# Mutating a helical minibinder against an HNH endonuclease

The starting design, a 67-residue minibinder, sat with its first and third helices against an HNH endonuclease from Tissierellales.

Target sequence: MDGLTSKERHQIVEERSQGLCENCGSNFMVQHHHIIGGNGKRRQCETIYSLIALCWDCHHGDYGVEGNKDRTLDLKLKQDLQRKYEELGLKGKELQYWLGGRFYL

Starting binder: DEVREALRALLKALQEFRSGKNRDFEAVKRAYERFEAALERSSPATRELYAIVLKLAKRMVEKAKNQ

Folding the sequences together gives this model.
Amino acid sequence: MDGLTSKERHQIVEERSQGLCENCGSNFMVQHHHIIGGNGKRRQCETIYSLIALCWDCHHGDYGVEGNKDRTLDLKLKQDLQRKYEELGLKGKELQYWLGGRFYL
Amino acid sequence: DEVREALRALLKALQEFRSGKNRDFEAVKRAYERFEAALERSSPATRELYAIVLKLAKRMVEKAKNQ
Repeated sequence: MDGLTSKERHQIVEERSQGLCENCGSNFMVQHHHIIGGNGKRRQCETIYSLIALCWDCHHGDYGVEGNKDRTLDLKLKQDLQRKYEELGLKGKELQYWLGGRFYL
Repeated sequence: DEVREALRALLKALQEFRSGKNRDFEAVKRAYERFEAALERSSPATRELYAIVLKLAKRMVEKAKNQ
């Protein structure tokens, strides 16, 4: 979709995030997370919008996107991504593809 | 694919400048200007796709200028 390499996308996301968690603003152990996961879909569906900088807690904590207690944040990020893609004019099968094969709204 | 090629060249120029491999800021500035101009010539859809990227690229170039 954006036609960039993964390295270029991570470079842009690092500038966008300024080294901070894009969910809560923490600077603690911030890493880039793929909002769209799954077998092979992480790289296939990667865009500058599907990558997000998350601190350790928002990434791996009990309530983070990979946490064990609550998947609310994971769903929210996927829904926000769908809204962004719709703003960019994606719809139908193209929208579904870039969301990893399903809709979240 | 003029926009993508211009952006790739700019990101490479920025990387080489920041790492010290090539401290030619005028090359970075020219690469930015090419990217901006390519984007202005592109379709409305392409300009929207890269709008945030243009803003971030400008910030990266300004940071490089101050180094």

Binder helix 1 lay against the target's Gly3, Leu4, Glu8 and Gln11. Helix 3 ran from the target's Met1, Asp2, Tyr49 and Leu88, past Ile12, to Glu15 and Arg16. All structures and outcomes here came from prediction, and binding was never measured. Each trial put one mutation into the baseline, the best design up to that point.

## Arginine 59 to lysine

The arginine 59 to lysine variant was predicted to be a much weaker binder than the baseline. The arginine had made a salt bridge with the target's Glu15 and a hydrogen bond to its backbone. Lysine kept the charge but gave no reliable pose, suggesting that the guanidinium group's reach and hydrogen bonding mattered.

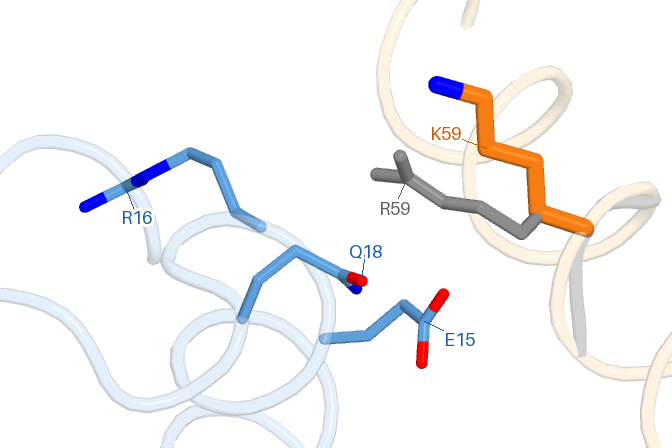
Arginine 59 (gray) to lysine (orange), overlaid on the earlier pose, with target Glu15, Arg16 and Gln18 (blue). Throughout, dashed lines are the polar contacts of just the one model drawn; the description keeps to bonds found in a majority of the models.

## Leucine 49 to valine

Leucine 49 to valine was a downgrade to predicted binding. The leucine had rested against the target's Met1, with a backbone hydrogen bond to target Tyr49. The variant could not be placed with confidence, perhaps because the shorter, branched valine fitted poorly against Met1.

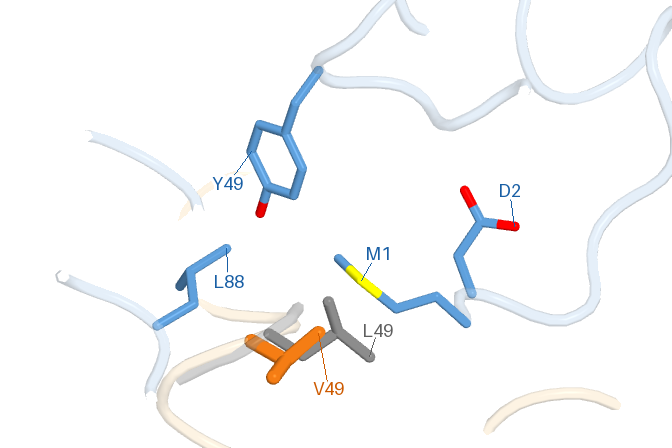
Leucine 49 to valine, with target Met1, Asp2, Tyr49 and Leu88.

## Lysine 63 to leucine

After lysine 63 became leucine, the binder was expected to bind more loosely. The lysine had paired with the target's Glu15, and the variant's pose was uncertain. Leucine cannot form that salt bridge, which probably explained the loss.

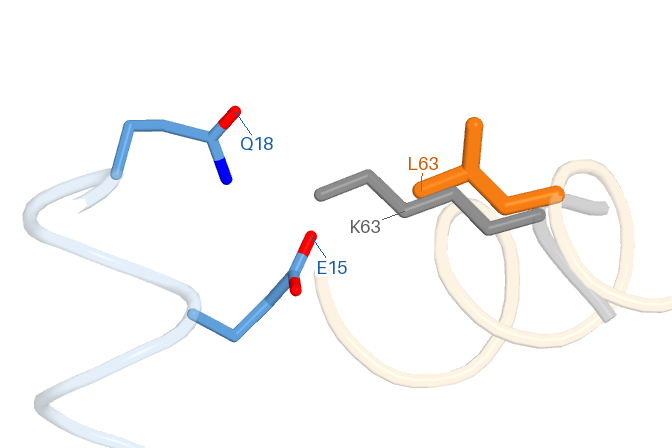
Lysine 63 to leucine, overlaid on the earlier pose, with target Glu15 and Gln18.

## Leucine 49 to alanine

With alanine replacing leucine 49, modelled binding was far weaker, and no dependable pose emerged. A methyl group offers even less than valine to the target's Met1, so the larger drop was consistent with a need for leucine's nonpolar reach.

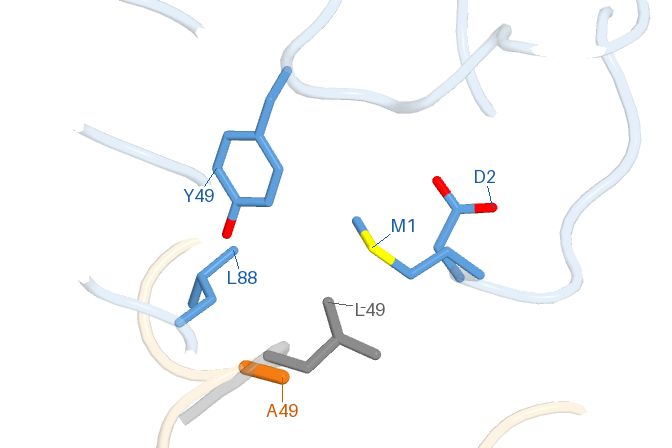
Leucine 49 to alanine, overlaid on the earlier pose, with target Met1, Asp2, Tyr49 and Leu88.

## Leucine 56 to valine

The leucine 56 to valine variant was computed to be a stronger binder and became the baseline. Valine kept leucine's contacts with the target's Glu15 and Arg16 and added Ile12. Binder Lys63 settled against Glu15, while binder Arg59 lost its salt bridge there. A compact hydrophobic side chain may have let the helix seat better.

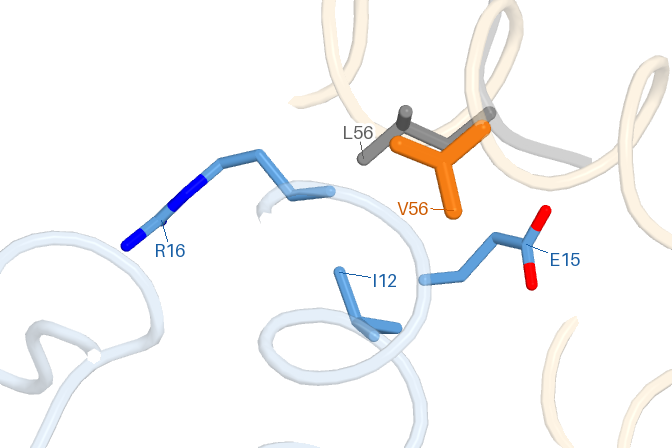
Leucine 56 to valine, with target Ile12, Glu15 and Arg16.

## Leucine 11 to tyrosine

Leucine 11 to tyrosine amounted to a large downgrade in predicted binding. The leucine had lain against the target's Glu8, whereas the variant found no convincing position. The ring was plausibly too bulky for this spot beside the target helix.

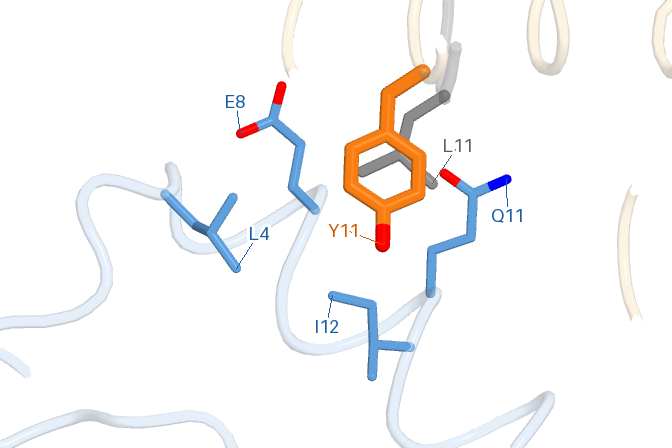
Leucine 11 to tyrosine, with target Leu4, Glu8, Gln11 and Ile12.

## Glutamine 15 to arginine

After glutamine 15 became arginine, the binder was predicted to bind more tightly, and the mutation was kept. Glutamine had only grazed the target's Lys7; arginine lay along Lys7 and Gln11 and hydrogen-bonded to the latter. Binder Leu11 also gained a backbone hydrogen bond to target Gln11 and contact with Ile12. These additions apparently outweighed having a positive charge near Lys7.

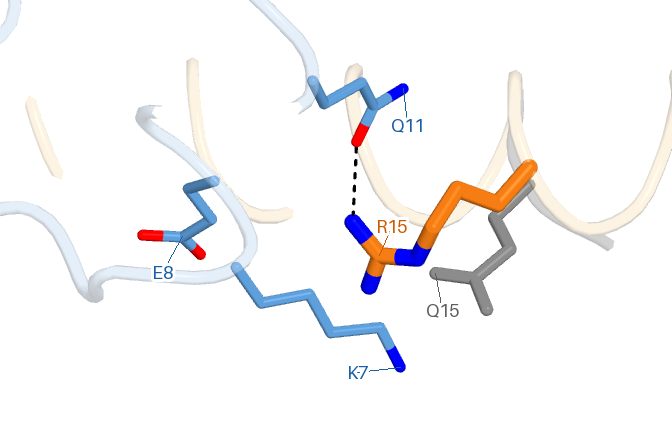
Glutamine 15 to arginine, with target Lys7, Glu8 and Gln11.

## Leucine 49 to tyrosine

With tyrosine replacing leucine 49, computed binding was much weaker. The ring preserved leucine's contacts, reached the target's Asp2, Ile48, Tyr49 and Leu88, and hydrogen-bonded to Asp2, so the contacts did not explain the loss. Given the valine and alanine results, the site seemed to prefer leucine's particular size and shape.

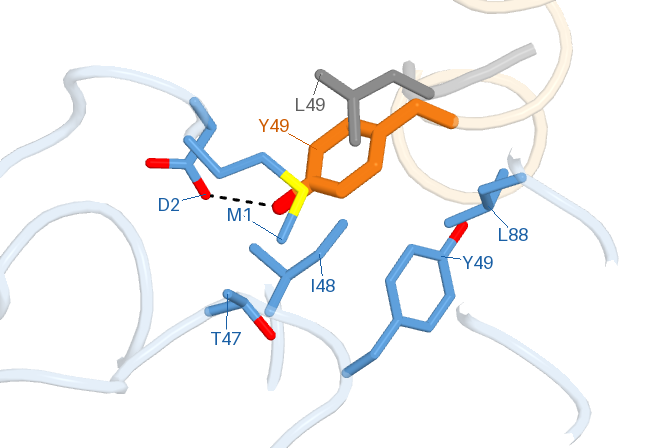
Leucine 49 to tyrosine, with target Met1, Asp2, Thr47, Ile48, Tyr49 and Leu88.

## Methionine 60 to lysine

The methionine 60 to lysine variant was a far weaker binder in the prediction. Methionine had leaned on the target's Glu15, and lysine left the complex poorly defined. Despite the nearby acid, the position probably needed nonpolar contact more than another charge beside binder Arg59 and Lys63.

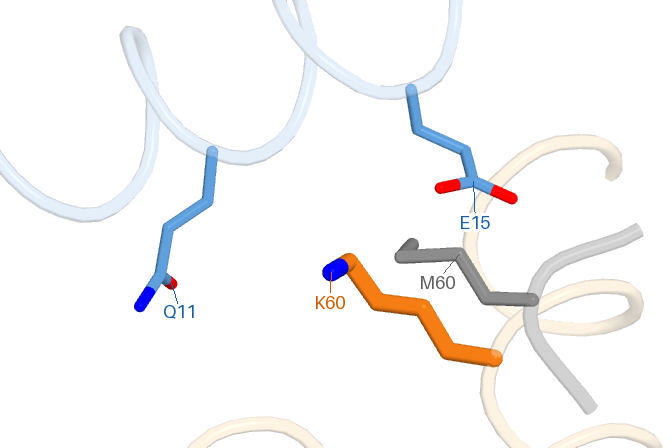
Methionine 60 to lysine, with target Gln11 and Glu15.

## Arginine 59 to tyrosine

Arginine 59 to tyrosine was a severe setback for modelled binding, with no trustworthy pose. In this baseline, the arginine hydrogen-bonded to the backbone of target Glu15 and touched both Glu15 and Gln18. Neither a ring nor lysine's charge had substituted for it, again pointing to the guanidinium group.

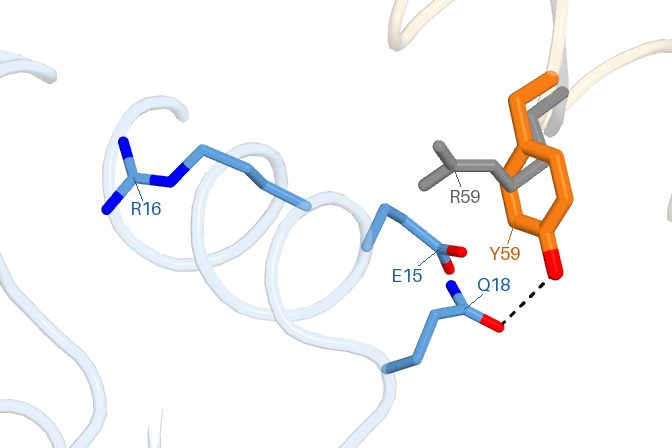
Arginine 59 to tyrosine, with target Glu15, Arg16 and Gln18.

## Glutamate 48 to leucine

After glutamate 48 became leucine, tighter binding was expected, and this design became the baseline. Glutamate had only brushed the target's Tyr49, Glu87 and Leu88, while leucine sat properly against Leu88. The gain likely came from pairing aliphatic side chains, and perhaps from removing a negative charge near Glu87.

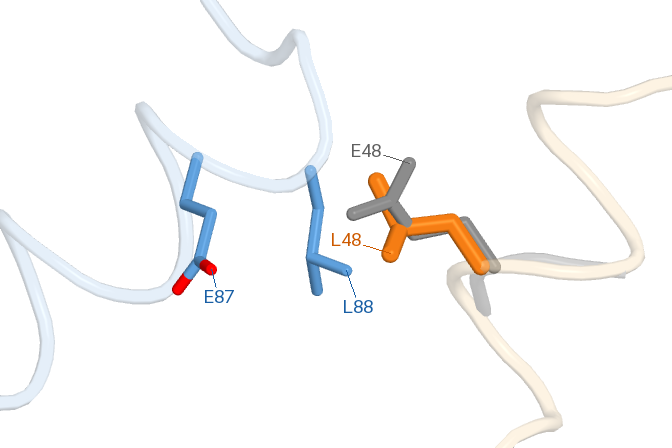
Glutamate 48 to leucine, with target Glu87 and Leu88.

## Leucine 48 to phenylalanine

With phenylalanine replacing the new leucine 48, predicted binding was far weaker. The ring still met the target's Leu88 and also touched Glu87. No lost contact accounted for the drop, though a rigid aromatic group may have fitted badly beside that acid.

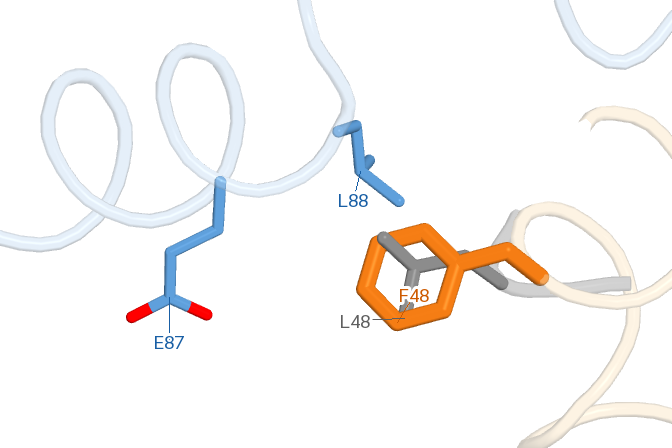
Leucine 48 to phenylalanine, with target Glu87 and Leu88.

## Tyrosine 50 to lysine

The tyrosine 50 to lysine variant was modelled as a much weaker binder. Tyrosine had lain against the target's Asp2 and hydrogen-bonded to its backbone. Lysine might have paired with the aspartate, yet no clear binding mode appeared, suggesting that the ring and hydroxyl were worth more than a complementary charge.

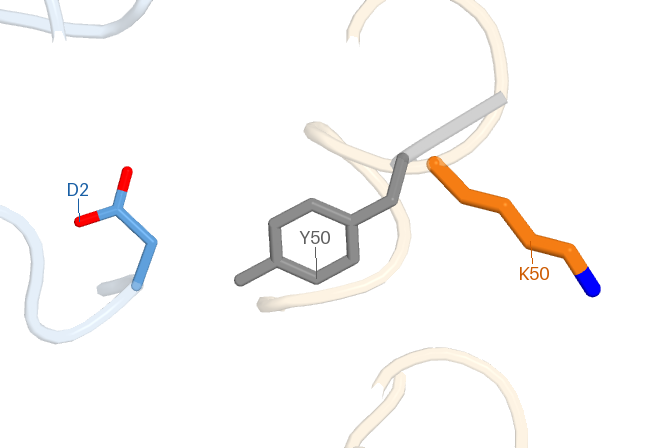
Tyrosine 50 to lysine, with target Asp2.

## Arginine 18 to glutamine

Arginine 18 to glutamine was an upgrade to predicted binding and was carried forward. Neither side chain touched the target consistently, so the contacts left this gain unexplained. Less positive charge near the binder's own Arg15 may have helped indirectly.

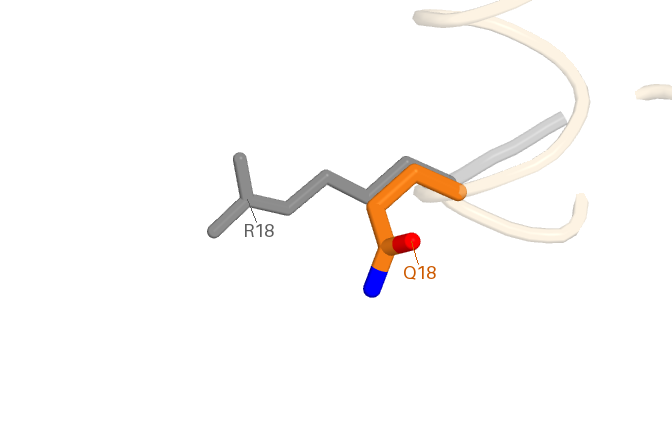
Arginine 18 to glutamine, with no target residue close enough to draw.

## Valine 53 to alanine

After valine 53 became alanine, the binder was computed to bind more tightly, giving a new baseline. Valine had pressed against the target's Ile12, which alanine merely skimmed. Binder Arg8 gained contact with target Leu4 but lost its hydrogen bond to the Gly3 backbone, and binder Tyr50 was scored as gaining contact with target Asp2. The smaller residue may have let its neighbours settle.

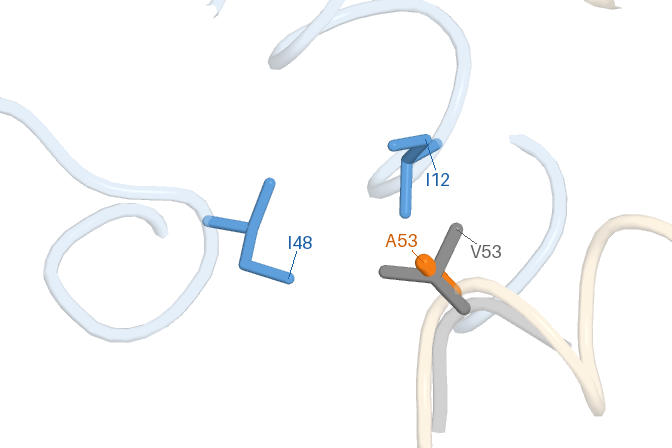
Valine 53 to alanine, with target Ile12 and Ile48.

## Arginine 8 to leucine

With leucine replacing arginine 8, binding was expected to be much weaker, and the binder's placement became doubtful. The arginine had contacted the target's Leu4 and Glu8 and formed a salt bridge with the latter. Leucine could supply nonpolar surface, so the missing charge pair was the likelier cause.

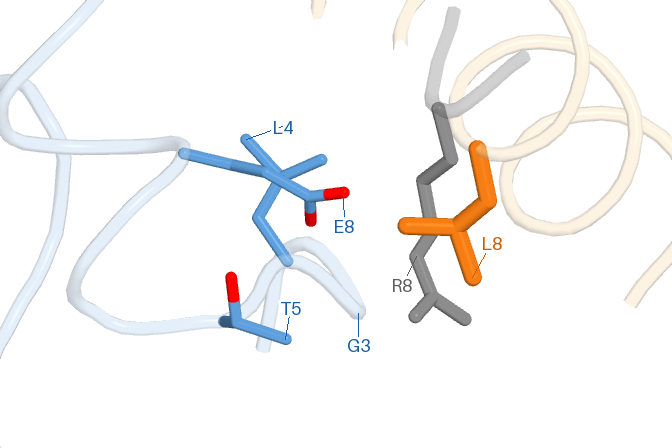
Arginine 8 to leucine, with target Gly3, Leu4, Thr5 and Glu8.

## Valine 56 to lysine

The valine 56 to lysine variant was predicted to be a far weaker binder, and it docked without confidence. Valine had nestled among the target's Ile12, Glu15 and Arg16. Lysine would bring a long, charged side chain beside Ile12 and Arg16, probably a poor match for a site where valine had outdone even leucine.

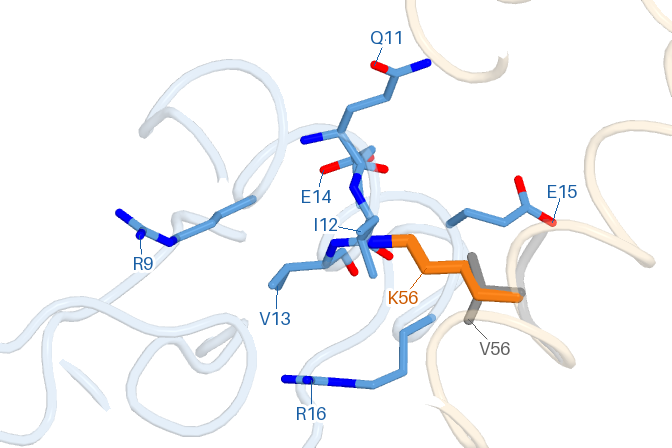
Valine 56 to lysine, overlaid on the earlier pose, with target Arg9, Gln11, Ile12, Val13, Glu14, Glu15 and Arg16.

## The final design and what the target wants

The best design combined glutamine 15 to arginine, arginine 18 to glutamine, glutamate 48 to leucine, valine 53 to alanine and leucine 56 to valine. It was predicted to bind far better than the start, with a confidently modelled interface that again included the salt bridge from binder Arg59 to target Glu15.

Final binder: DEVREALRALLKALREFQSGKNRDFEAVKRAYERFEAALERSSPATRLLYAIALKVAKRMVEKAKNQ

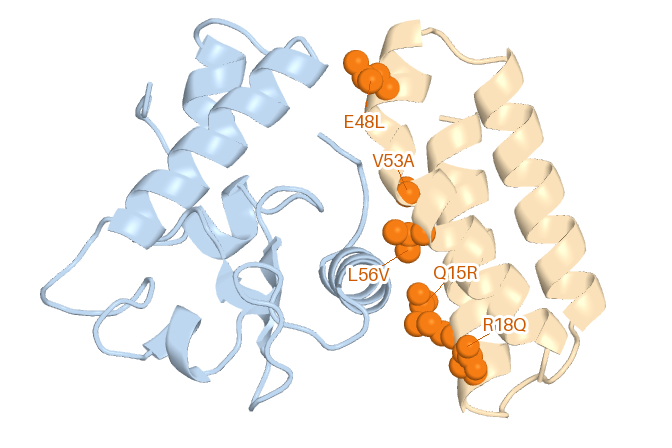
The final complex, with the target pale blue, the binder pale orange and the mutated side chains as orange spheres.

The predictions favored specific polar anchors: binder Arg8 at target Glu8, binder Arg59 and Lys63 at target Glu15, binder Arg15 at target Gln11, and binder Tyr50 at the target's Asp2 backbone. Away from the contacts, they preferred glutamine to arginine at binder position 18.

Around those anchors, they favored nonpolar side chains of the right size. The binder's Leu11 suited the target helix around Glu8, its Leu48 suited Leu88, its Leu49 suited Met1 and its Met60 suited Glu15. Facing target Ile12, smaller residues did better, with alanine at binder position 53 and valine at 56.

The changes to avoid, by these predictions, were the aromatic rings tried at binder positions 11, 48, 49 and 59, shortening binder Leu49, and removing the charge at 8 or 63. Lysine was disfavored at binder positions 50, 56, 59 and 60, even though each faced an acidic target residue.